Substitutions in a minibinder against a STAS domain-containing protein

The target is a STAS domain-containing protein from Candidatus Woesearchaeota.

Target sequence: MGQHTRKVPGGKLLTVTIEQGRAIITGDFFLHPEEKLPLLEDALSTILVDAHDKGHSAISSDAVAPIRASLARIAQEENITMVGITPEAIAEWFVLASIDDASGNHAHGAAHAKEDF

Starting binder sequence: MLKKEERKEILEKLKEYNKDDEIKVKAVEVGEKFLESIPPKYQVILFTIFLAMFTVSQIIDNAKDEKERKAGLKLFHNLRKQYRDVILKDLKE

Predicted starting complex, target first:
């Protein structure tokens, strides 16, 4: 499992969690229509599966821009409005969560690393 | 049953109370716009869940420790799911 939680500057709390190869987006932000949040999560999960199929354990920080663009395109096509979060924040937290998921330090430092919940 | 005029009054007071917080004001404005796009028979239930979500978000903002914040986030998540379920029920009709 990997996770990144931080308040979006000028926004709301955003958490991206990677659990068993699936991306989960949570926080006290608002999103309309709510039934379409899974479309964003599914897009991120597909990126994880594709990376694992290519032998990568984590998503490169170089992927933030194209992931942001993909999330923004989905939001535009599906008429999804976000308040308190942005496609850029989701992409950034997702990359960080993927690094946390893949990190040997996560397993090694489990007692030390989880103080910022 | 809350009438449309009463719901609008509540939302205007909520915006005034939170006028110094742009995100909270925008959340009310966007939420109201979405609720007006839904058939009237679902507007009251969605309005009620939305107010609960808004209140819990304010509780999270003022959480005194991580335990309270995590509890608030769990409740917010459950309310989000309920809100979504009402919308999905509307789409089936």
């Amino acid at each position: 499992m990997g996770q990144h939680t931080r308040k979006v500057p000028g926004g709301k709390l955003l958490t991206v969690t990677i659990e068993q190869g699936r991306a989960i987006i949570t926080g006290d932000f608002f999103l309309h229509p709510e039934e379409k949040l899974p479309l964003l999560e599914d897009a991120l999960s597909t990126i994880l599966v594709d990376a694992h199929d290519k032998g990568h354990s984590a998503i490169s920080s170089d992927a933030v821009a194209p992931i942001r663009a993909s999330l923004a395109r989905i939001a535009q096509e599906e008429n999804i409005t976000m308040v308190g979060i942005t496609p850029e924040a989701i992409a950034e937290w997702f990359v960080l969560a993927s690094i946390d998921d893949a990190s040997g330090n996560h397993a090694h430092g489990a007692a030390h690393a989880k103080e910022d919940f | 049953m809350l009438k449309k005029e009463e719901r609008k009054e509540i939302l205007e007071k909520l915006k005034e109370y939170n006028k110094d917080d742009e995100i909270k004001v925008k959340a009310v404005e966007v939420g109201e716009k979405f609720l007006e796009s839904i058939p009237p028979k679902y507007q009251v239930i969605l309005f009620t869940i939305f107010l609960a979500m808004f209140t819990v978000s304010q509780i999270i903002d003022n959480a005194k420790d991580e335990k309270e914040r995590k509890a608030g986030l769990k409740l917010f998540h459950n309310l989000r799911k309920q809100y979504r379920d009402v919308i999905l029920k509307d789409l089936k009709e």

All structures and binding outcomes here are computed predictions, and none has been measured.

1. Q: Is the I60F+F76Y variant a stronger binder than the starting design, our first incumbent? A: No, it is predicted to be far weaker. Binder F60, in helix 3, adds target L13 to the existing contact with target D28. Binder Y76, in helix 4, gains a hydrogen bond to the backbone of target F29 but loses target F30, as does binder M53. The bulkier side chains may disturb packing around that ring, though neither can be blamed alone.

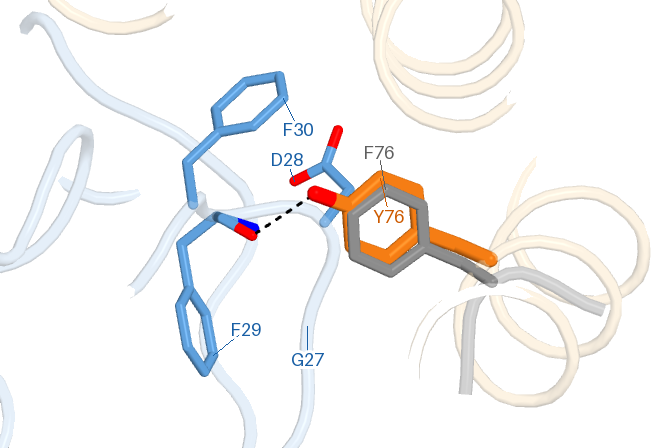
F76Y beside target G27, D28, F29 and F30, with the old side chain gray, the new one orange and target residues blue. Here and below, any dashes link polar atoms that lie close in one sampled model; some don't hold up in repeat predictions, and the text doesn't count them.

2. Q: Which better describes E66A+L91A: a stronger binder than the incumbent, or a weaker one? A: Neither; predicted binding is about equivalent, and the incumbent stays. Binder position 66 has no lasting contact before or after, while A91 gives up the leucine's contact with target E35. Elsewhere, binder K33 replaces V30 against target H32 and T81. Neither trimmed side chain appears essential.

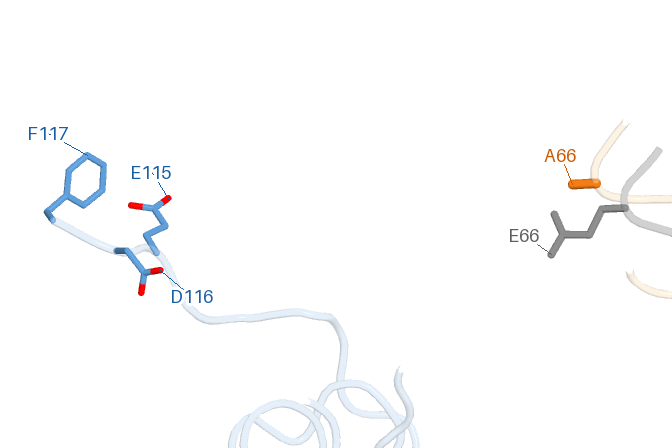
E66A with target E115, D116 and F117.

3. Q: Is A27M+F76K positive, negative or null for affinity? A: Strongly negative in the prediction, so it is dropped. Binder M27, in helix 2, reaches target V83 as well as F30. K76 forms a salt bridge with target D28 but leaves target F30, as do binder M53 and F54. The new charge pair apparently cannot repay the lost nonpolar packing.

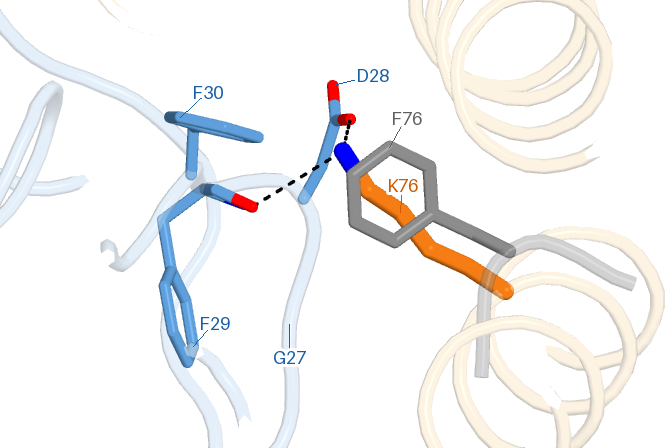
F76K with target G27, D28, F29 and F30.

4. Q: Is Y83G+I87V tolerated without loss of affinity? A: No, modelled affinity falls, and the incumbent remains. Binder Y83 rests against target E34, a contact glycine cannot keep, while position 87 only grazes the target with either side chain. Losing the tyrosine's surface is a plausible cause, and glycine may also loosen helix 4, but the substitutions are not tested separately.

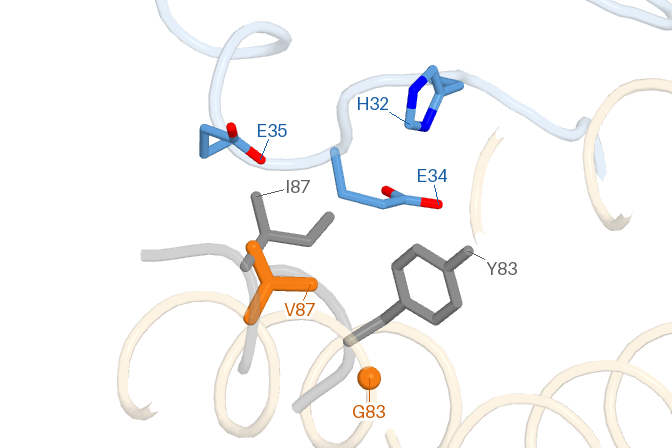
Y83G and I87V with target H32, E34 and E35.

5. Q: Would F54L+R80L hurt the binder's grip on the target? A: Yes, it is predicted to weaken binding greatly and is discarded. In the incumbent, binder F54 lies against target F30, while R80 hydrogen-bonds to the backbone of target G27 and F29 and pairs with target E34. Leucine cannot make those polar interactions, which may explain the loss. The variant cannot be placed reliably on the target, so its own contacts are unknown.

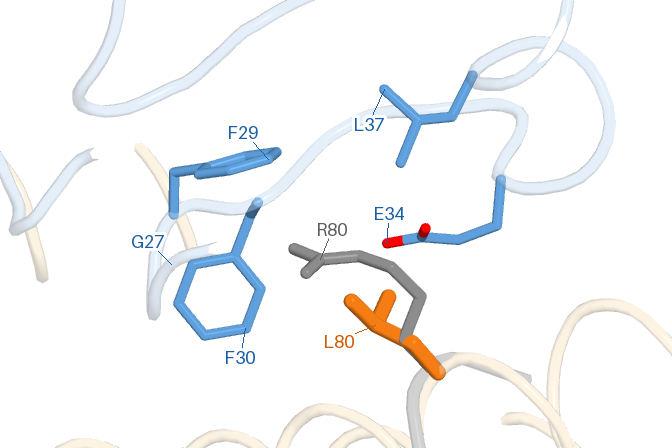
R80L, with the variant laid onto the earlier design's pose, near target G27, F29 and E34.

6. Q: Would I23V+L75A likely compromise the binder's hold on the target? A: Unlikely; the computed hold stays about the same, and the incumbent is kept. The shorter V23 still meets target K12 but no longer reaches target G84. Binder position 75 makes no persistent contact in either form. The contact with target G84 therefore looks dispensable.

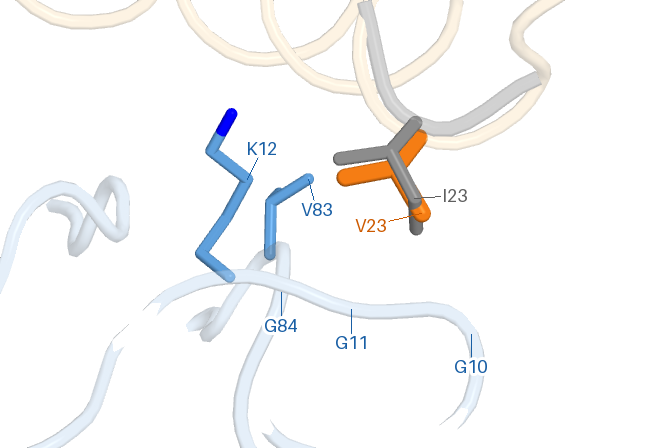
I23V with target G10, G11, K12, V83 and G84.

7. Q: Is A27L+I87A a stronger binder than the incumbent? A: No, it is modelled as much weaker and is set aside. L27 adds target V83 to its contact with target F30, while A87 merely brushes target E35. Binder V30 loses target H32 and T81, and binder F54 loses target F30. Together with design 3, this suggests that a large residue at 27 crowds its neighbours off the target.

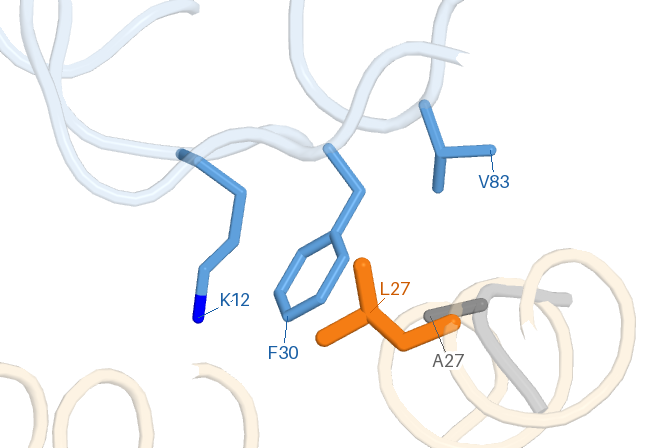
A27L with target K12, F30 and V83.

8. Q: Is I23F+A27S better described as a stronger binder than the incumbent, or a weaker one? A: A far weaker one, by prediction, so the incumbent stands. F23 leaves target K12 and lies against target G10, G11 and G84. S27 still touches target F30, but brings a hydroxyl to a nonpolar contact. Either the shifted packing at 23 or the polarity at 27 could be costly.

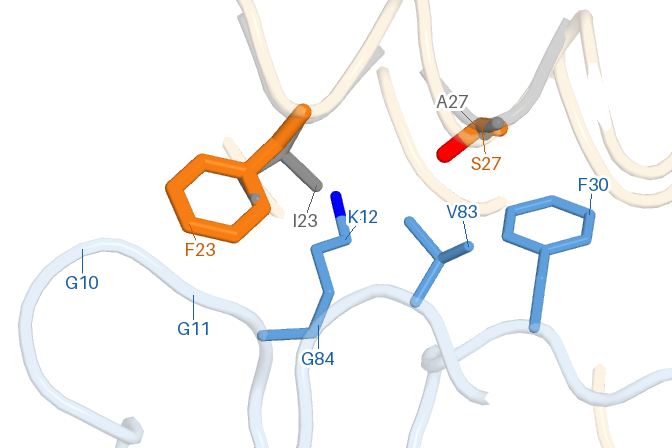
I23F and A27S with target G10, G11, K12, F30, V83 and G84.

9. Q: How does I60V+D90S rate for affinity: positive, negative or null? A: Positive in the prediction, and both substitutions pass into the new incumbent. V60 touches target D28 just as isoleucine does, and binder position 90 has no stable contact either way, so the contacts do not explain the gain. Less bulk at 60, or less negative charge facing an acidic target surface, might help.

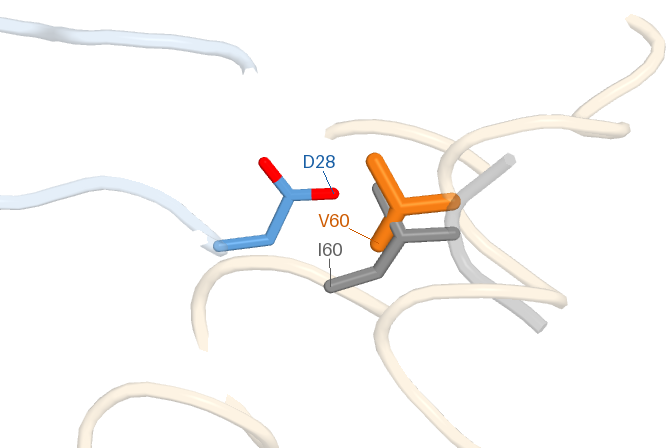
I60V with target D28.

10. Q: Is F76Q+L88F tolerated without loss of affinity? A: No, computed affinity drops sharply, and neither substitution is kept. Binder F76 covers target G27, D28, F29 and F30, whereas Q76 only hydrogen-bonds to target D28. Binder S57 also loses its bond to that residue's backbone. Since F88 preserves the leucine's contact with target E35, the missing ring at 76 is the likelier cause.

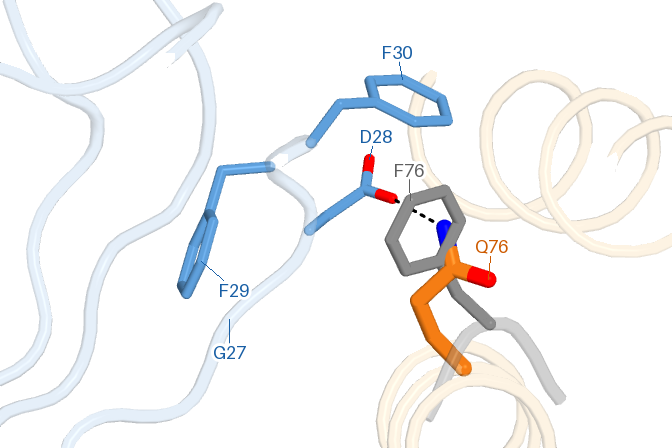
F76Q with target G27, D28, F29 and F30.

11. Q: Would M53T+R80L hurt the binder's grip? A: Yes, binding is expected to weaken severely, and the incumbent stays. The substitutions replace a methionine lying against target F30 and an arginine bonded to target G27, F29 and E34. No trustworthy bound arrangement emerges. Design 5 shares both R80L and this result, which points toward the lost polar contacts, although leucine is never tried there alone.

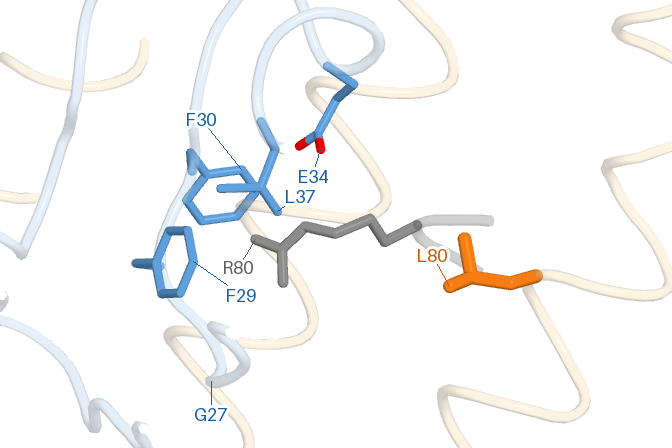
R80L, with the variant superimposed on the earlier design's pose, near target G27, F29 and E34.

12. Q: Would V30M+I87K likely compromise the binder's hold? A: Unlikely; the predicted hold is essentially unchanged, and the pair is not adopted. Binder M30 keeps target H32, T81 and V83 and extends to target F30 and L31. K87 turns a glancing contact into a salt bridge with target E35. The added contacts bring no net benefit, perhaps because ordering flexible side chains and stripping water from charges both cost energy.

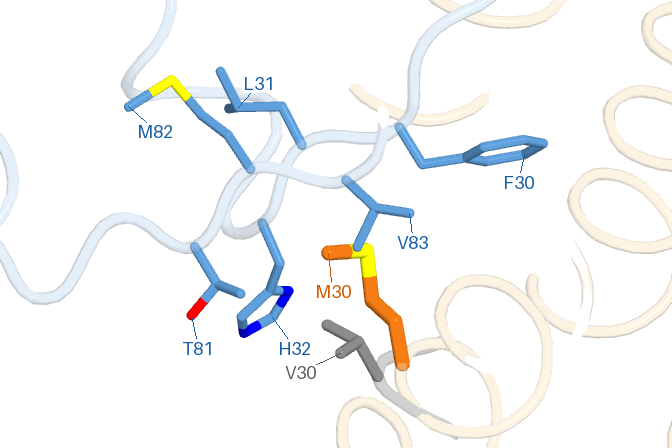
V30M with target F30, L31, H32, T81 and V83.

13. Q: Is F54L+I87Y a stronger binder than the incumbent? A: No, it is predicted to be weaker and is left behind. L54 still meets target F30, Y87 settles against target P33 and E35, and binder I23 gains target G10 and G11. These contacts offer no clear reason for a loss. Leucine may fit the target's ring less well than phenylalanine, or tyrosine may sit awkwardly at 87.

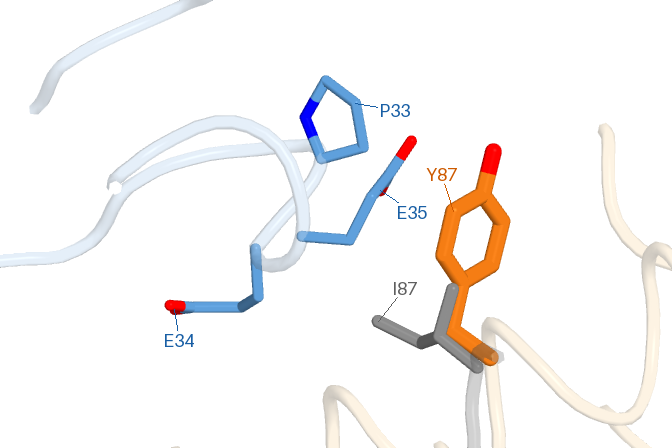
I87Y with target P33, E34 and E35.

14. Q: Which better describes S57K+R69K: stronger than the incumbent, or weaker? A: Much weaker in modelled binding, so it is rejected. Binder S57 hydrogen-bonds to target K12 and D28 and touches target F30. K57 pairs with target D28 but loses that network and puts positive charge beside target K12. K69 loses the arginine's contact with target L13. Repulsion and crowding at 57 plausibly contribute, despite a new salt bridge from binder D21 to target K12.

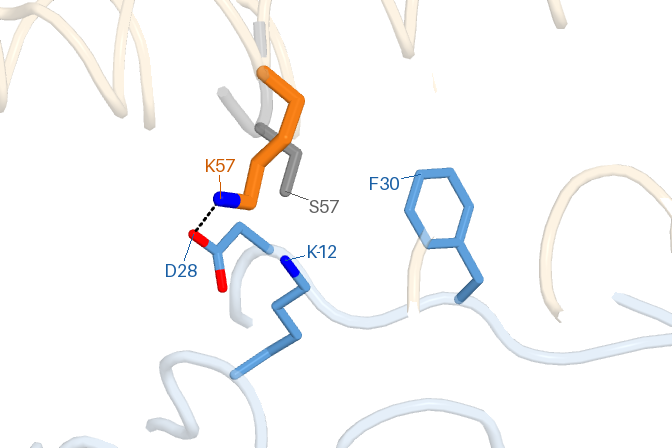
S57K with target K12, D28 and F30.

15. Q: Is K26F+F54Q positive, negative or null for affinity? A: Strongly negative as computed, and the incumbent remains. Binder F26 adds target T81 to the lysine's contact with target V83. Q54 stays against target F30 but offers a polar amide in place of an aromatic ring. Binder I23 and R69 lose target G84 and L13, respectively. Poorer packing around target F30 would fit designs 5 and 13 too, though K26F may share the responsibility.

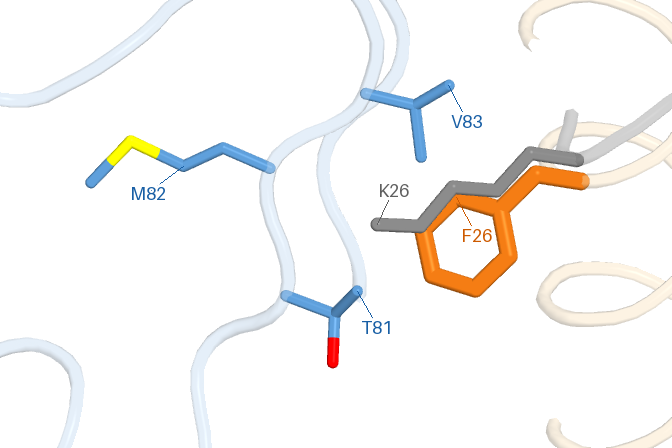
K26F with target T81, M82 and V83.

16. Q: Is F34A+R80K tolerated without loss of affinity? A: Yes, and predicted affinity even improves, making this the incumbent. Binder F34 leans on target H32 and P33, whereas A34 only skims that histidine. K80 keeps the hydrogen bonds to the backbone of target G27 and F29, while the salt bridge with target E34 passes to binder R84. Lysine thus seems to preserve what leucine cannot, but the gain could come from either substitution.

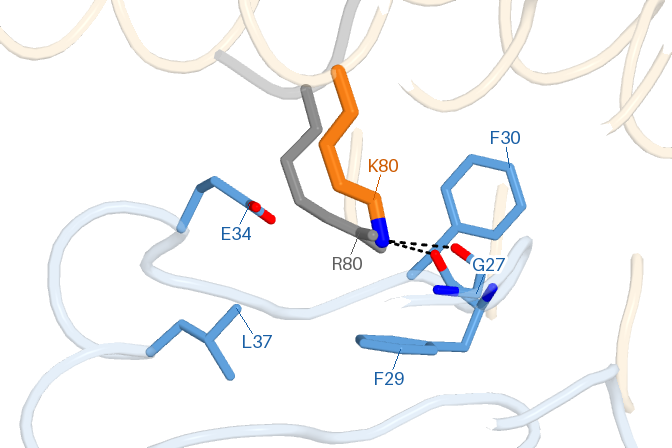
R80K with target G27, F29, F30, E34 and L37.

17. Q: Would F76H+H77N hurt the binder's grip? A: No, modelled binding holds about steady, and the incumbent is retained. H76 loses target G27 but stays against target D28 and F30. N77 makes fuller contact with target T26, and binder F54 regains target F30. Unlike the tyrosine, lysine and glutamine variants, this one keeps position 76 on target F30, which may be why it is tolerated.

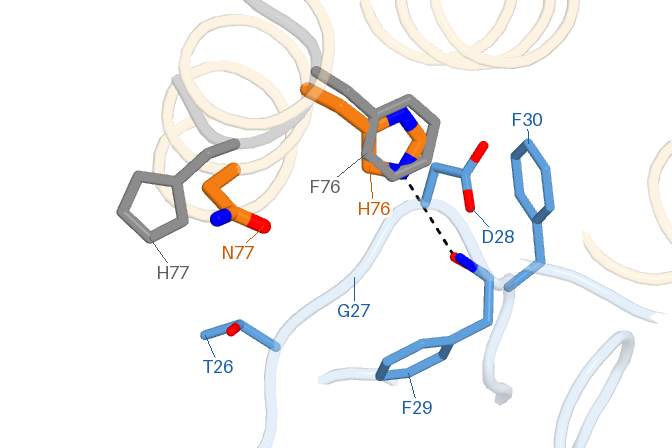
F76H and H77N with target T26, G27, D28, F29 and F30.

18. Q: Would L11F+I45K likely compromise the binder's hold? A: Unlikely; the hold is predicted to stay about the same, and the incumbent is unchanged. Binder positions 11, in helix 1, and 45, in helix 3, make no sustained target contact before or after, which probably accounts for the lack of effect.

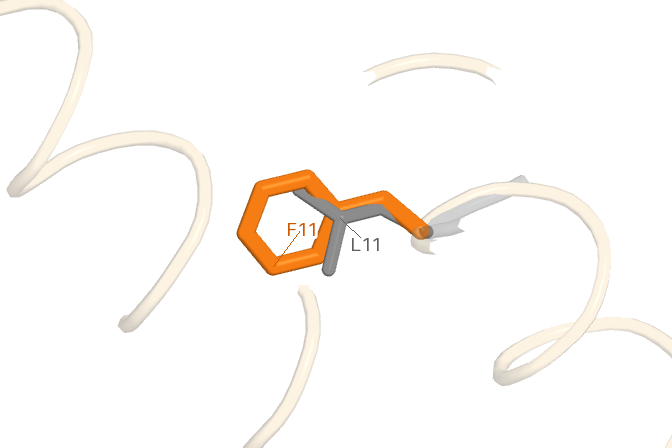
L11F, with no target residue close enough to be drawn.

The best overall is design 16, carrying F34A+I60V+R80K+D90S, and it is predicted to bind far better than the starting design.

Final binder sequence: MLKKEERKEILEKLKEYNKDDEIKVKAVEVGEKALESIPPKYQVILFTIFLAMFTVSQIVDNAKDEKERKAGLKLFHNLKKQYRDVILKSLKE

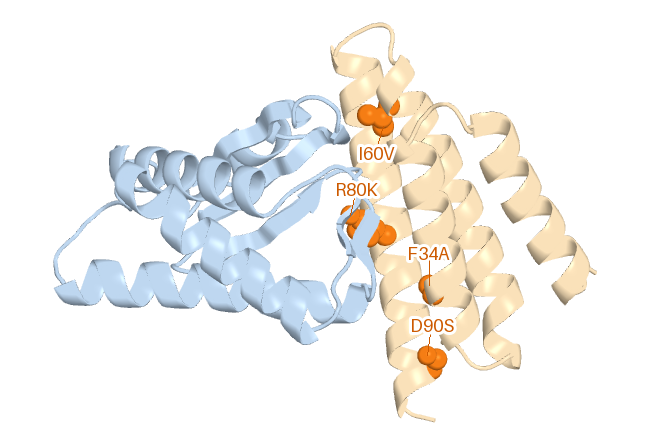
The final complex, with the target pale blue, the binder pale orange and the side chains of F34A, I60V, R80K and D90S as orange spheres.

The predictions favor a close, largely nonpolar fit around target F30, supplied in the confidently modelled final complex by binder A27, F50, M53 and F76. Position 27 appears to need a small nonpolar residue, and 76 a ring that stays on target F30, either phenylalanine or, alongside N77, histidine. Binder F54 is worth keeping, since every design replacing it fares worse. These preferences are inferences from paired substitutions.

Around that centre, the predictions favor a small hydrogen-bonding residue at binder 57 and retain the salt bridge from D61, both facing target K12. Position 80 suits a long, positive hydrogen-bond donor, lysine or arginine, that reaches the backbone of target G27 and F29. Binder Y83 and R84 cover target E34. The favored design also has smaller residues at 34 and 60 and a neutral one at 90.

The changes to avoid, on these predictions, are bulk or polarity at binder 27, lysine at 57, leucine at 80, glycine at 83, and any trade of the ring contact at 76 for a new hydrogen bond or salt bridge.